# DUF3307 domain protein (Cytophagales): nanobody design notes

The target is a DUF3307 domain-containing protein from Cytophagales, and the sequence used here may be only one domain of it. DUF marks a domain of unknown function. The binder is a nanobody of 113 residues, numbered sequentially along the chain. All structures and binding outcomes on this page are computed predictions; none has been measured.

Target sequence: MLQILLHLIGDYLLQNDWMAARKTELSREGWLACTVHSILYTLPFKFFFSLETCAIILVTHFLIDKFQLALYWIRLINWRKHSTNYGFSEKKPEWVAMWLFVIIDNSFHLIINYAAIVNFK

Starting nanobody: EVQLVESGGGVVQPGGSLRLSCVASRITDPPPNMAWYRQTPGNQRDWLATIRFPGFRYYADSVKGRFTVSRDNAKNTVYLQMNSLRPEDTALYYCRDNYYDYWGQGTLVTVSS

This is the structural model for those sequences.
């Protein structure tokens, strides 16, 4: 339960509009935004878990957010390599896609964080 | 290899509206992360808005509430709806593929009375 609260703090309470808007860009600003976000995301975990756990959390959060790995997962699980709706059905409403994307992205973060905590506490 | 072509620029009076379009070609899938920038002479390009899959939209404070970014993935087109235009919005407007760092050629918007 603690790791869920820390995730909510890091990903929602410590993320501003600049980080959210720019972190996925392959530009100097994008790398900076993603780095700052990942460090701030990991800071709450530092007070409770080992350095190894925090390093894994930092790196995996960076990679998932930077490269939007949820996007690639959606294409894979729906068996849609090419789609005007990025793996979702062409008729799926935008608001549904946004909710599903958020849930999938958060699921990756939470699963990986839990695995790191269990293995490296 | 992606090509971005902006259109819809022109001359408008203060308080007017314009809709810019950016068509992406030579691609198989719509680019997931697109942005609008503008540039005035002697200055760097300024970020205005980003639209990112599946529908997240972000705006610079200078245009928030006046500009709206949207897209039509079936047409590989991203739009910038500009309302309540001011003379300081006069600039060359670019679209950008943020993931691959490709830029369009720009479309000129002039706001003058």
């Amino acid at each position: 339960m603690l790791q869920i609260l820390l995730h909510l703090i890091g990903d929602y309470l410590l993320q501003n509009d600049w980080m959210a808007a720019r972190k996925t860009e392959l530009s100097r600003e994008g790398w900076l935004a993603c780095t700052v976000h990942s460090i701030l995301y990991t800071l709450p975990f530092k007070f409770f878990f080992s350095l190894e756990t925090c390093a894994i959390i930092l790196v995996t959060h960076f990679l998932i957010d930077k490269f939007q790995l949820a996007l690639y997962w959606i294409r894979l699980i729906n068996w849609r390599k090419h789609s005007t709706n990025y793996g979702f059905s062409e008729k799926k409403p935008e608001w549904v896609a946004m909710w599903l994307f958020v849930i999938i992205d958060n699921s990756f973060h939470l699963i990986i964080n839990y695995a790191a905590i269990v293995n490296f506490k | 290899e992606v090509q971005l072509v902006e259109s819809g620029g022109g001359v408008v009076q203060p308080g007017g509206s314009l809709r810019l379009s950016c068509v992406a070609s030579r691609i198989t899938d719509p680019p997931p992360n697109m942005a609008w920038y503008r540039q005035t002479p002697g200055n760097q390009r300024d970020w205005l808005a980003t639209i990112r899959f599946p529908g997240f939209r972000y705006y610079a404070d200078s245009v928030k509430g006046r500009f709206t970014v949207s897209r039509d993935n079936a047409k590989n087109t991203v739009y910038l709806q500009m309302n309540s235009l001011r003379p300081e919005d006069t600039a060359l407007y670019y679209c950008r593929d943020n993931y691959y760092d490709y830029w369009g050629q720009g479309t000129l918007v002039t706001v003058s009375s």

## The site

The modelled site combines helix faces with the loops beside them. Its greasy part includes target residues L71, Y86, M98, F101 and V102. Around it lie charged and polar residues: R22, T24, E25, Q68, R75, H82 and E94.

In the starting design, binder CDR1 residues D29 to N33 run along the target's 81–86 loop and reach L71, R75 and T24. In CDR2, F53, P54 and F56 cover the greasy patch, while R57 forms a salt bridge with target E94. CDR3 residues R96, N98 and Y99 sit near target E25 and L26. Each round below tests its mutations on the current lead, which is the best design so far.

## 1. P30G + Y99Q

Following P30G + Y99Q, this binder is predicted to bind the target much more weakly, so the starting design remains the current lead. In the lead, P30 in CDR1 rests against target T84 and Y86, and Y99 in CDR3 covers target L26. The model places neither replacement reliably, so there are no new contacts to compare. Glycine has no side chain to fill P30's place, which may contribute, but the pair doesn't show which mutation does the harm.

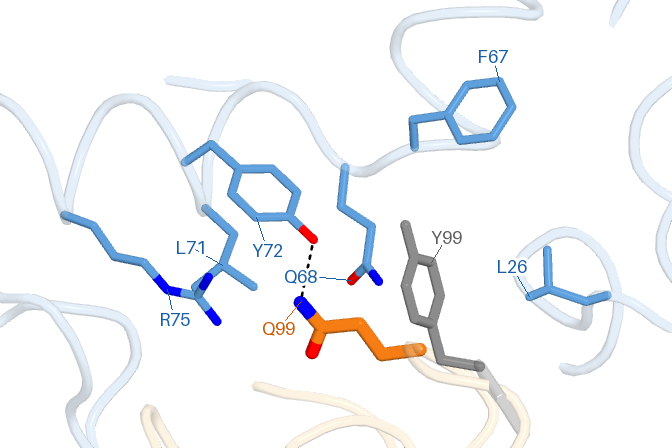
Close-up of Y99Q, with the old side chain in gray, the new one in orange and target residues, including L26, F67 and Q68, in blue. Here and below, any dashes link polar atoms that lie close in one sampled model; the text goes by what most predictions agree on, which may be fewer bonds.

## 2. F56Q

If F56Q goes ahead, the current lead is expected to be by far the better binder of the target, and it stays in place. F56 sits in CDR2 against target M98, F101 and V102, an entirely nonpolar group. The new side chain has no dependable modelled position. A likely reason for the drop is that glutamine brings a polar amide to a spot that offers only greasy neighbors.

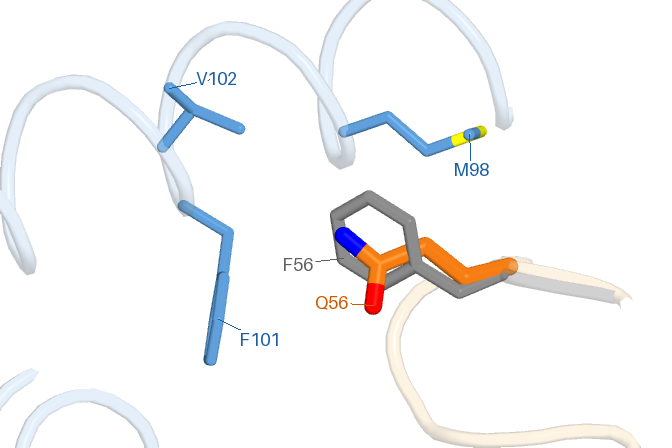
Close-up of F56Q laid onto the earlier design's pose, with target M98, F101 and V102.

## 3. P30L

In this binder, P30L is predicted to reduce binding sharply, and the current lead is unchanged. This round tests position 30 alone. The proline's contacts are with target T84 and Y86, and the model finds no trustworthy placement for leucine there. Leucine is also nonpolar, so greasiness alone doesn't seem to be enough; its different size and shape may be the problem.

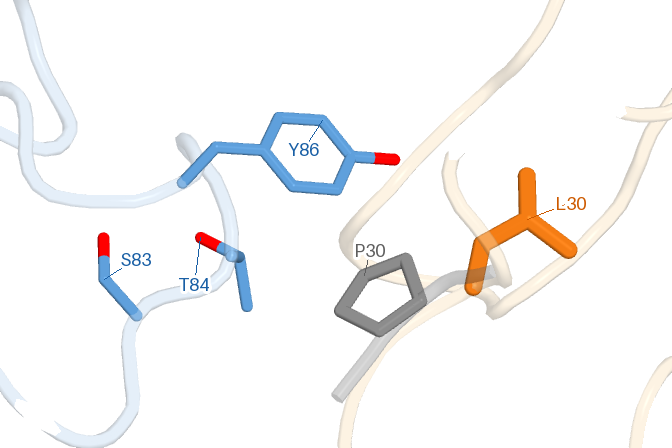
Close-up of P30L laid onto the earlier design's pose, with target S83, T84 and Y86.

## 4. F53D

Following F53D, this binder is predicted to bind the target much more weakly, and the mutation is dropped. F53, in CDR2, packs among target L71, Y86 and F101. Aspartate's pose there is too uncertain to read contacts from. The probable cost is putting a negative charge among mostly nonpolar and aromatic side chains.

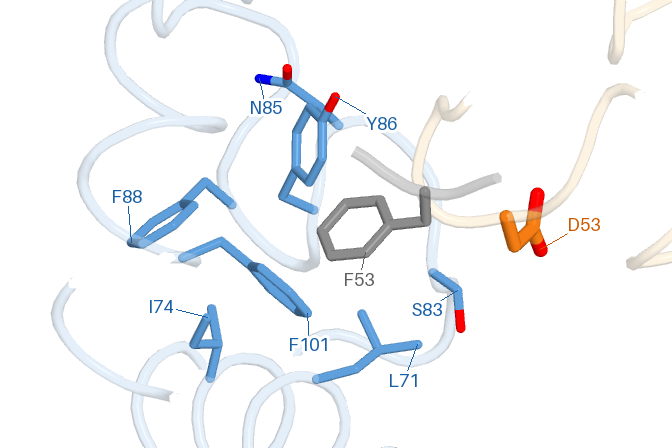
Close-up of F53D, with target L71, Y86, F101 and nearby residues.

## 5. Y99R

If Y99R goes ahead, the current lead is predicted to be outperformed as a binder of the target, so Y99R is carried forward. The old tyrosine packs against target L26, whereas the arginine only grazes it. The gains appear at neighboring binder residues: Y37 now hydrogen-bonds to target E25, and R96 to the backbone of target L26. R96 also no longer sits close to the like charge of target R22. These changes nearby, more than any contact of R99 itself, may account for the improvement.

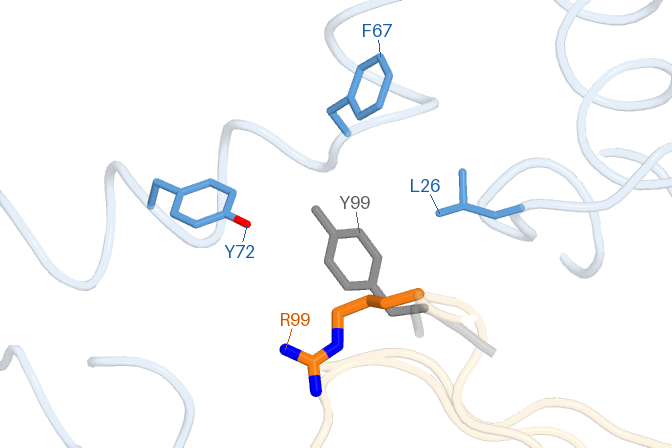
Close-up of Y99R, with target L26, F67 and Y72.

## 6. F56Y

In this binder, F56Y is predicted to reduce binding sharply, so phenylalanine stays in the current lead. The mutation keeps the aromatic ring and adds a hydroxyl, facing the same target residues: M98, F101 and V102. The model is not confident where the tyrosine goes. The added polar group probably suits this greasy spot poorly, which would also fit the result for glutamine here.

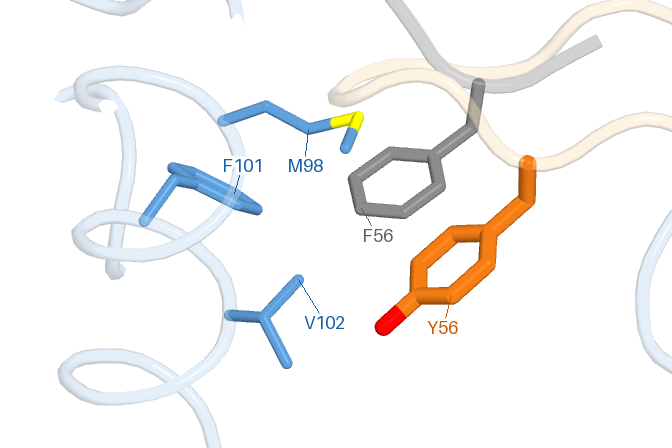
Close-up of F56Y, with target M98, F101 and V102.

## 7. N33E + Y58F

Following N33E + Y58F, this binder is predicted to bind the target more strongly, and both mutations join the current lead. N33, in CDR1, makes only slight contact with target T24 and Q68; E33 hydrogen-bonds to both, though it also lies close to the like charge of target E25. In CDR2, F58 keeps the packing of Y58 on target A20 and A21. The new hydrogen bonds may help, and losing a hydroxyl beside two alanines could too, but the round can't separate the two mutations.

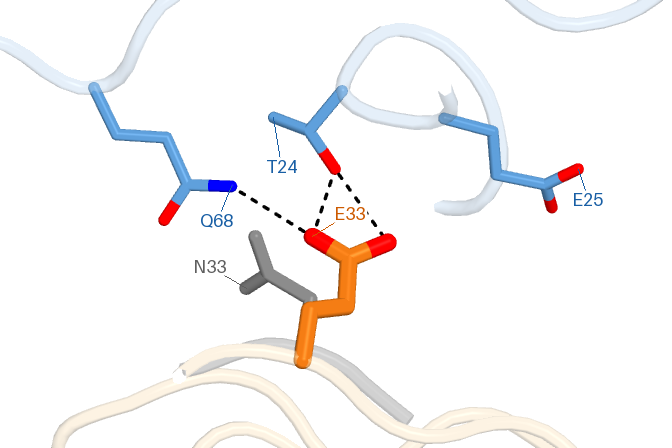
Close-up of N33E, with target T24, E25 and Q68.

## 8. F53L + R96K

If F53L + R96K goes ahead, the current lead is expected to be the better binder of the target, so it is kept. L53 still reaches target L71 and Y86 but loses contact with Q68 and F101. K96 has no steady contact, where R96 hydrogen-bonds to the backbone of target L26. Elsewhere, D29 gains a salt bridge with target R75, while P30, P31 and P32 lose contacts with Y86 or L71. The wider loss of contacts probably outweighs that salt bridge, but the blame can't be divided between the two mutations.

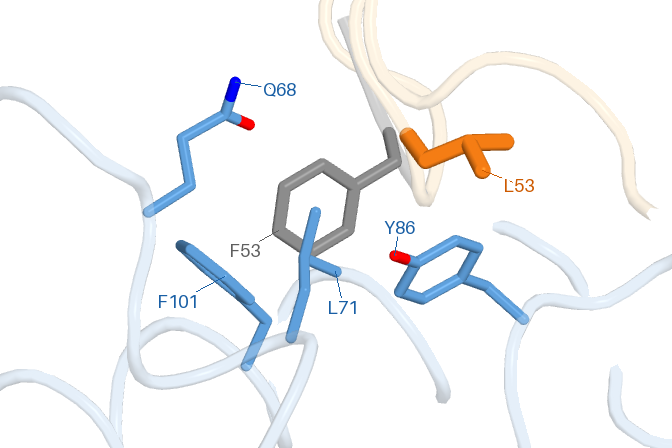
Close-up of F53L, with target Q68, L71, Y86 and F101.

## 9. D29L + E33N

In this binder, D29L + E33N is predicted to reduce binding sharply, and the current lead stands. D29, in CDR1, hydrogen-bonds to target H82 and to the backbone of S83; E33 hydrogen-bonds to T24 and Q68. Neither new side chain is placed with confidence. Leucine can't make D29's side-chain hydrogen bonds, a plausible part of the loss, though E33N changes at the same time.

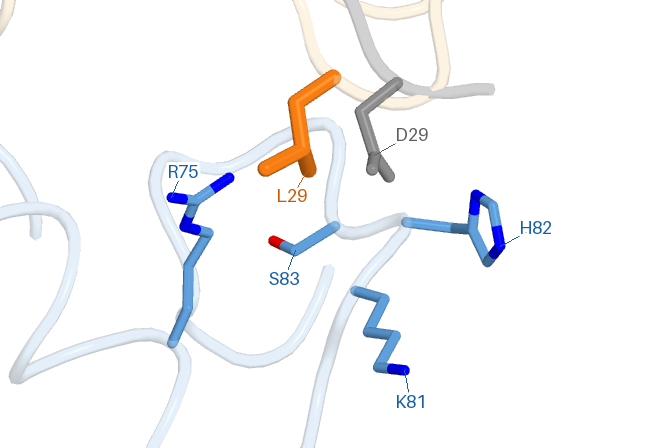
Close-up of D29L, with target R75, K81, H82 and S83.

## 10. D29N

Following D29N, this binder is predicted to bind the target about as strongly as before; the mutation is not carried forward. Asparagine gives up the contacts with target H82 but hydrogen-bonds to the backbone of K81 and S83 and rests on R75. P31's backbone hydrogen bond to target Y86 disappears. The likely reading is that a polar side chain of similar size can replace the lost contacts with others.

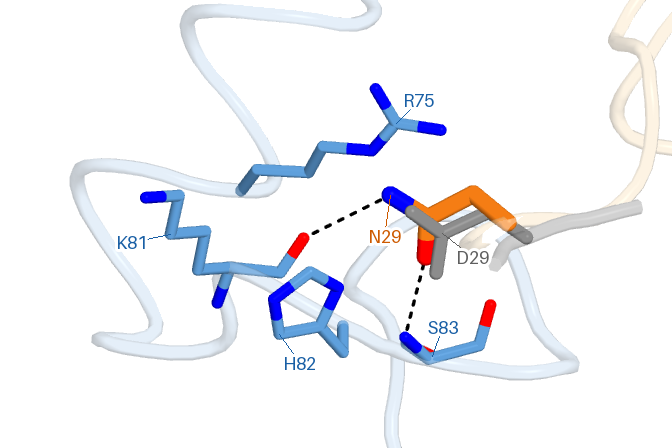
Close-up of D29N, with target R75, K81, H82 and S83.

## 11. T50I

If T50I goes ahead, the current lead is expected to be roughly matched as a binder of the target, and it stays as it is. T50 lies in CDR2 at the fringe of the interface, with only light contact to target A21 and E25. Isoleucine touches the same two residues and R22, just as lightly. R99 gains a hydrogen bond to the backbone of target F67, without a clear predicted benefit. A position with so little contact probably has little influence.

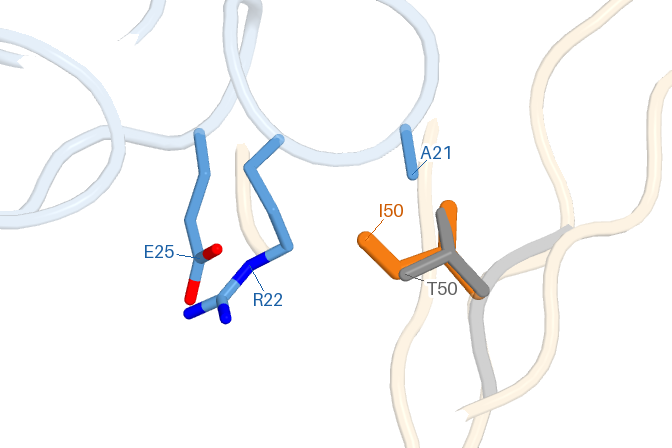
Close-up of T50I, with target A21, R22 and E25.

## 12. P30N + P32E

In this binder, P30N + P32E is predicted to reduce binding sharply, so both prolines remain in the current lead. N30 keeps its contact with target T84 but loses Y86. E32 trades packing on target L71 for a salt bridge with R75, and binder N73 loses its hydrogen bond to Y86. The new salt bridge apparently doesn't repay the lost contacts around Y86 and L71, although the separate effects remain unknown.

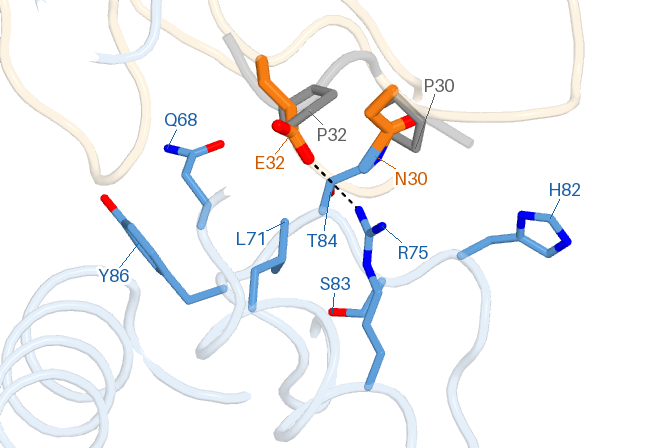
Close-up of P30N and P32E, with target L71, R75, T84, Y86 and nearby residues.

## 13. E33Y

Following E33Y, this binder is predicted to bind the target much more weakly, and glutamate is retained. E33 hydrogen-bonds to target T24 and Q68 despite the nearby negative charge of E25. No reliable position emerges for the tyrosine. It is much bulkier than glutamate, so it may simply not fit where the smaller side chain does.

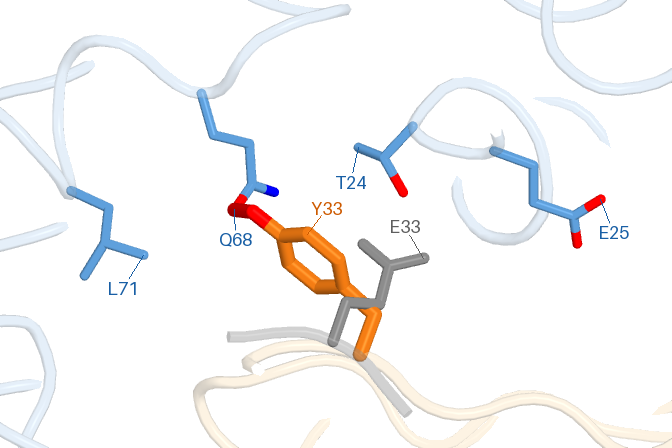
Close-up of E33Y, with target T24, E25, Q68 and L71.

## 14. F53N

If F53N goes ahead, the current lead is predicted to be by far the better binder of the target, so F53 stays. The phenylalanine packs on target Q68, L71, Y86 and F101. Asparagine's placement can't be trusted. It carries no charge, but its polar amide is probably still a poor match for the largely greasy surroundings.

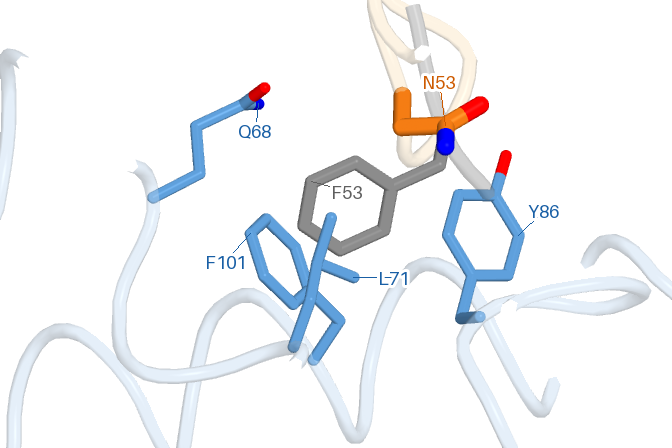
Close-up of F53N, with target Q68, L71, Y86 and F101.

## 15. F53A

In this binder, F53A is predicted to boost binding, and it enters the current lead. A53 loses contact with target F101 but still packs on L71 and Y86, and its backbone hydrogen-bonds to Q68. R99 also gains a hydrogen bond to Q68, while E33 loses its own to that residue and P32 no longer packs on L71. Alanine is small and nonpolar, so it may allow this rearrangement without placing a polar group against the greasy patch.

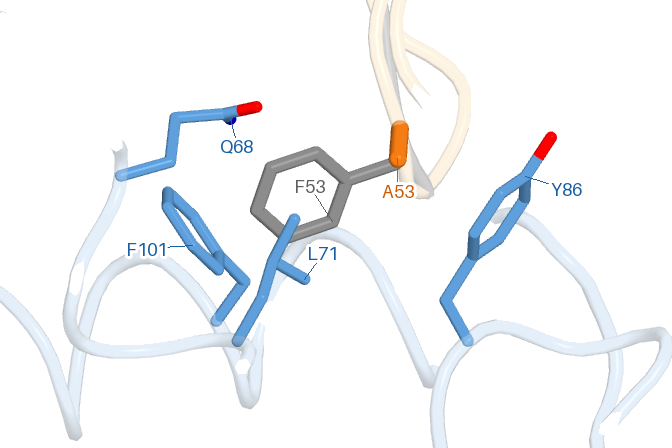
Close-up of F53A, with target Q68, L71, Y86 and F101.

## 16. P32K

Following P32K, this binder is predicted to bind the target much more weakly, and the mutation is rejected. P32 only brushes target L71 and Y86, while K32 packs on L71 and hydrogen-bonds to Y72. In exchange, A53 loses its packing on L71, R71 its hydrogen bond to Y86, and R99 its hydrogen bond to Q68. The longer, charged side chain probably disturbs its neighbors more than its own contacts help.

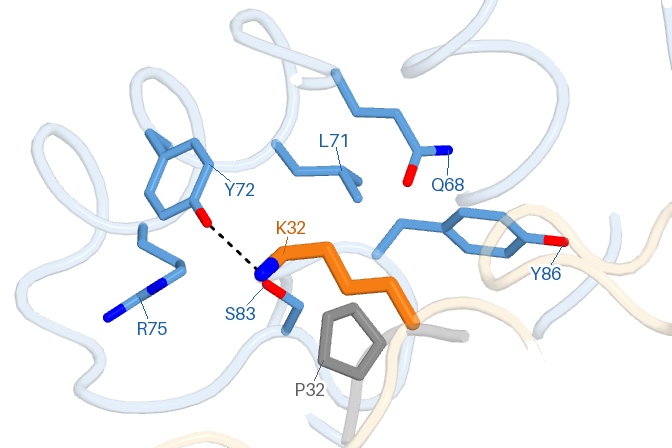
Close-up of P32K, with target L71, Y72, Y86 and nearby residues.

## The final lead

The best design overall carries N33E, F53A, Y58F and Y99R. It is predicted to bind much more strongly than the starting design, with a confidently modelled interface.

Final sequence: EVQLVESGGGVVQPGGSLRLSCVASRITDPPPEMAWYRQTPGNQRDWLATIRAPGFRFYADSVKGRFTVSRDNAKNTVYLQMNSLRPEDTALYYCRDNRYDYWGQGTLVTVSS

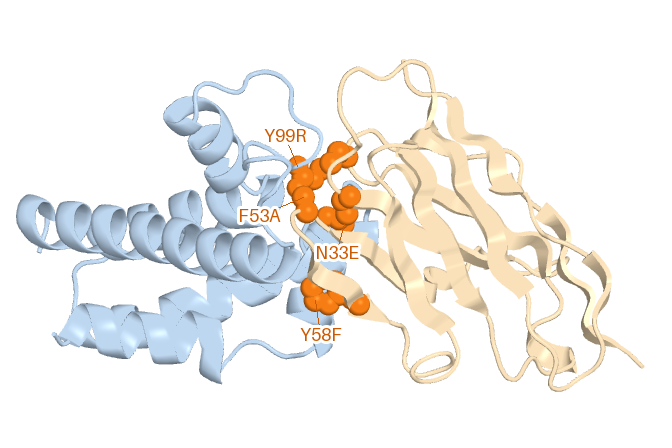
The whole final complex, with the target in pale blue, the binder in pale orange and the side chains that differ from the start as orange spheres.

## What this target wants from a binder

The predictions favor a nonpolar CDR2 against the greasy patch. Position 56 needs phenylalanine, since even tyrosine is predicted to cost a lot. Position 53 favors small, nonpolar alanine over phenylalanine, and aspartate and asparagine are best avoided. Leucine there was tried only alongside R96K, so its own effect is open.

In CDR1, proline is the safest choice at 30 and 32: leucine at 30 and lysine at 32 each fail in the predictions on their own. Position 29 wants a polar side chain that can hydrogen-bond to the 81–83 loop, and aspartate and asparagine do about equally well. Glutamate at 33 looks favorable, but it arrived with Y58F, so the credit is shared; tyrosine at 33 should be avoided.

In CDR3, arginine at 99 is favored over tyrosine, and R96 is worth keeping for its hydrogen bond to the backbone of target L26. The salt bridge from R57 to target E94 is present at both start and finish, though no mutation tests it. Position 50 appears tolerant. More broadly, a new contact is not enough by itself: at position 32, mutations that gain a salt bridge or a hydrogen bond still come with large predicted losses.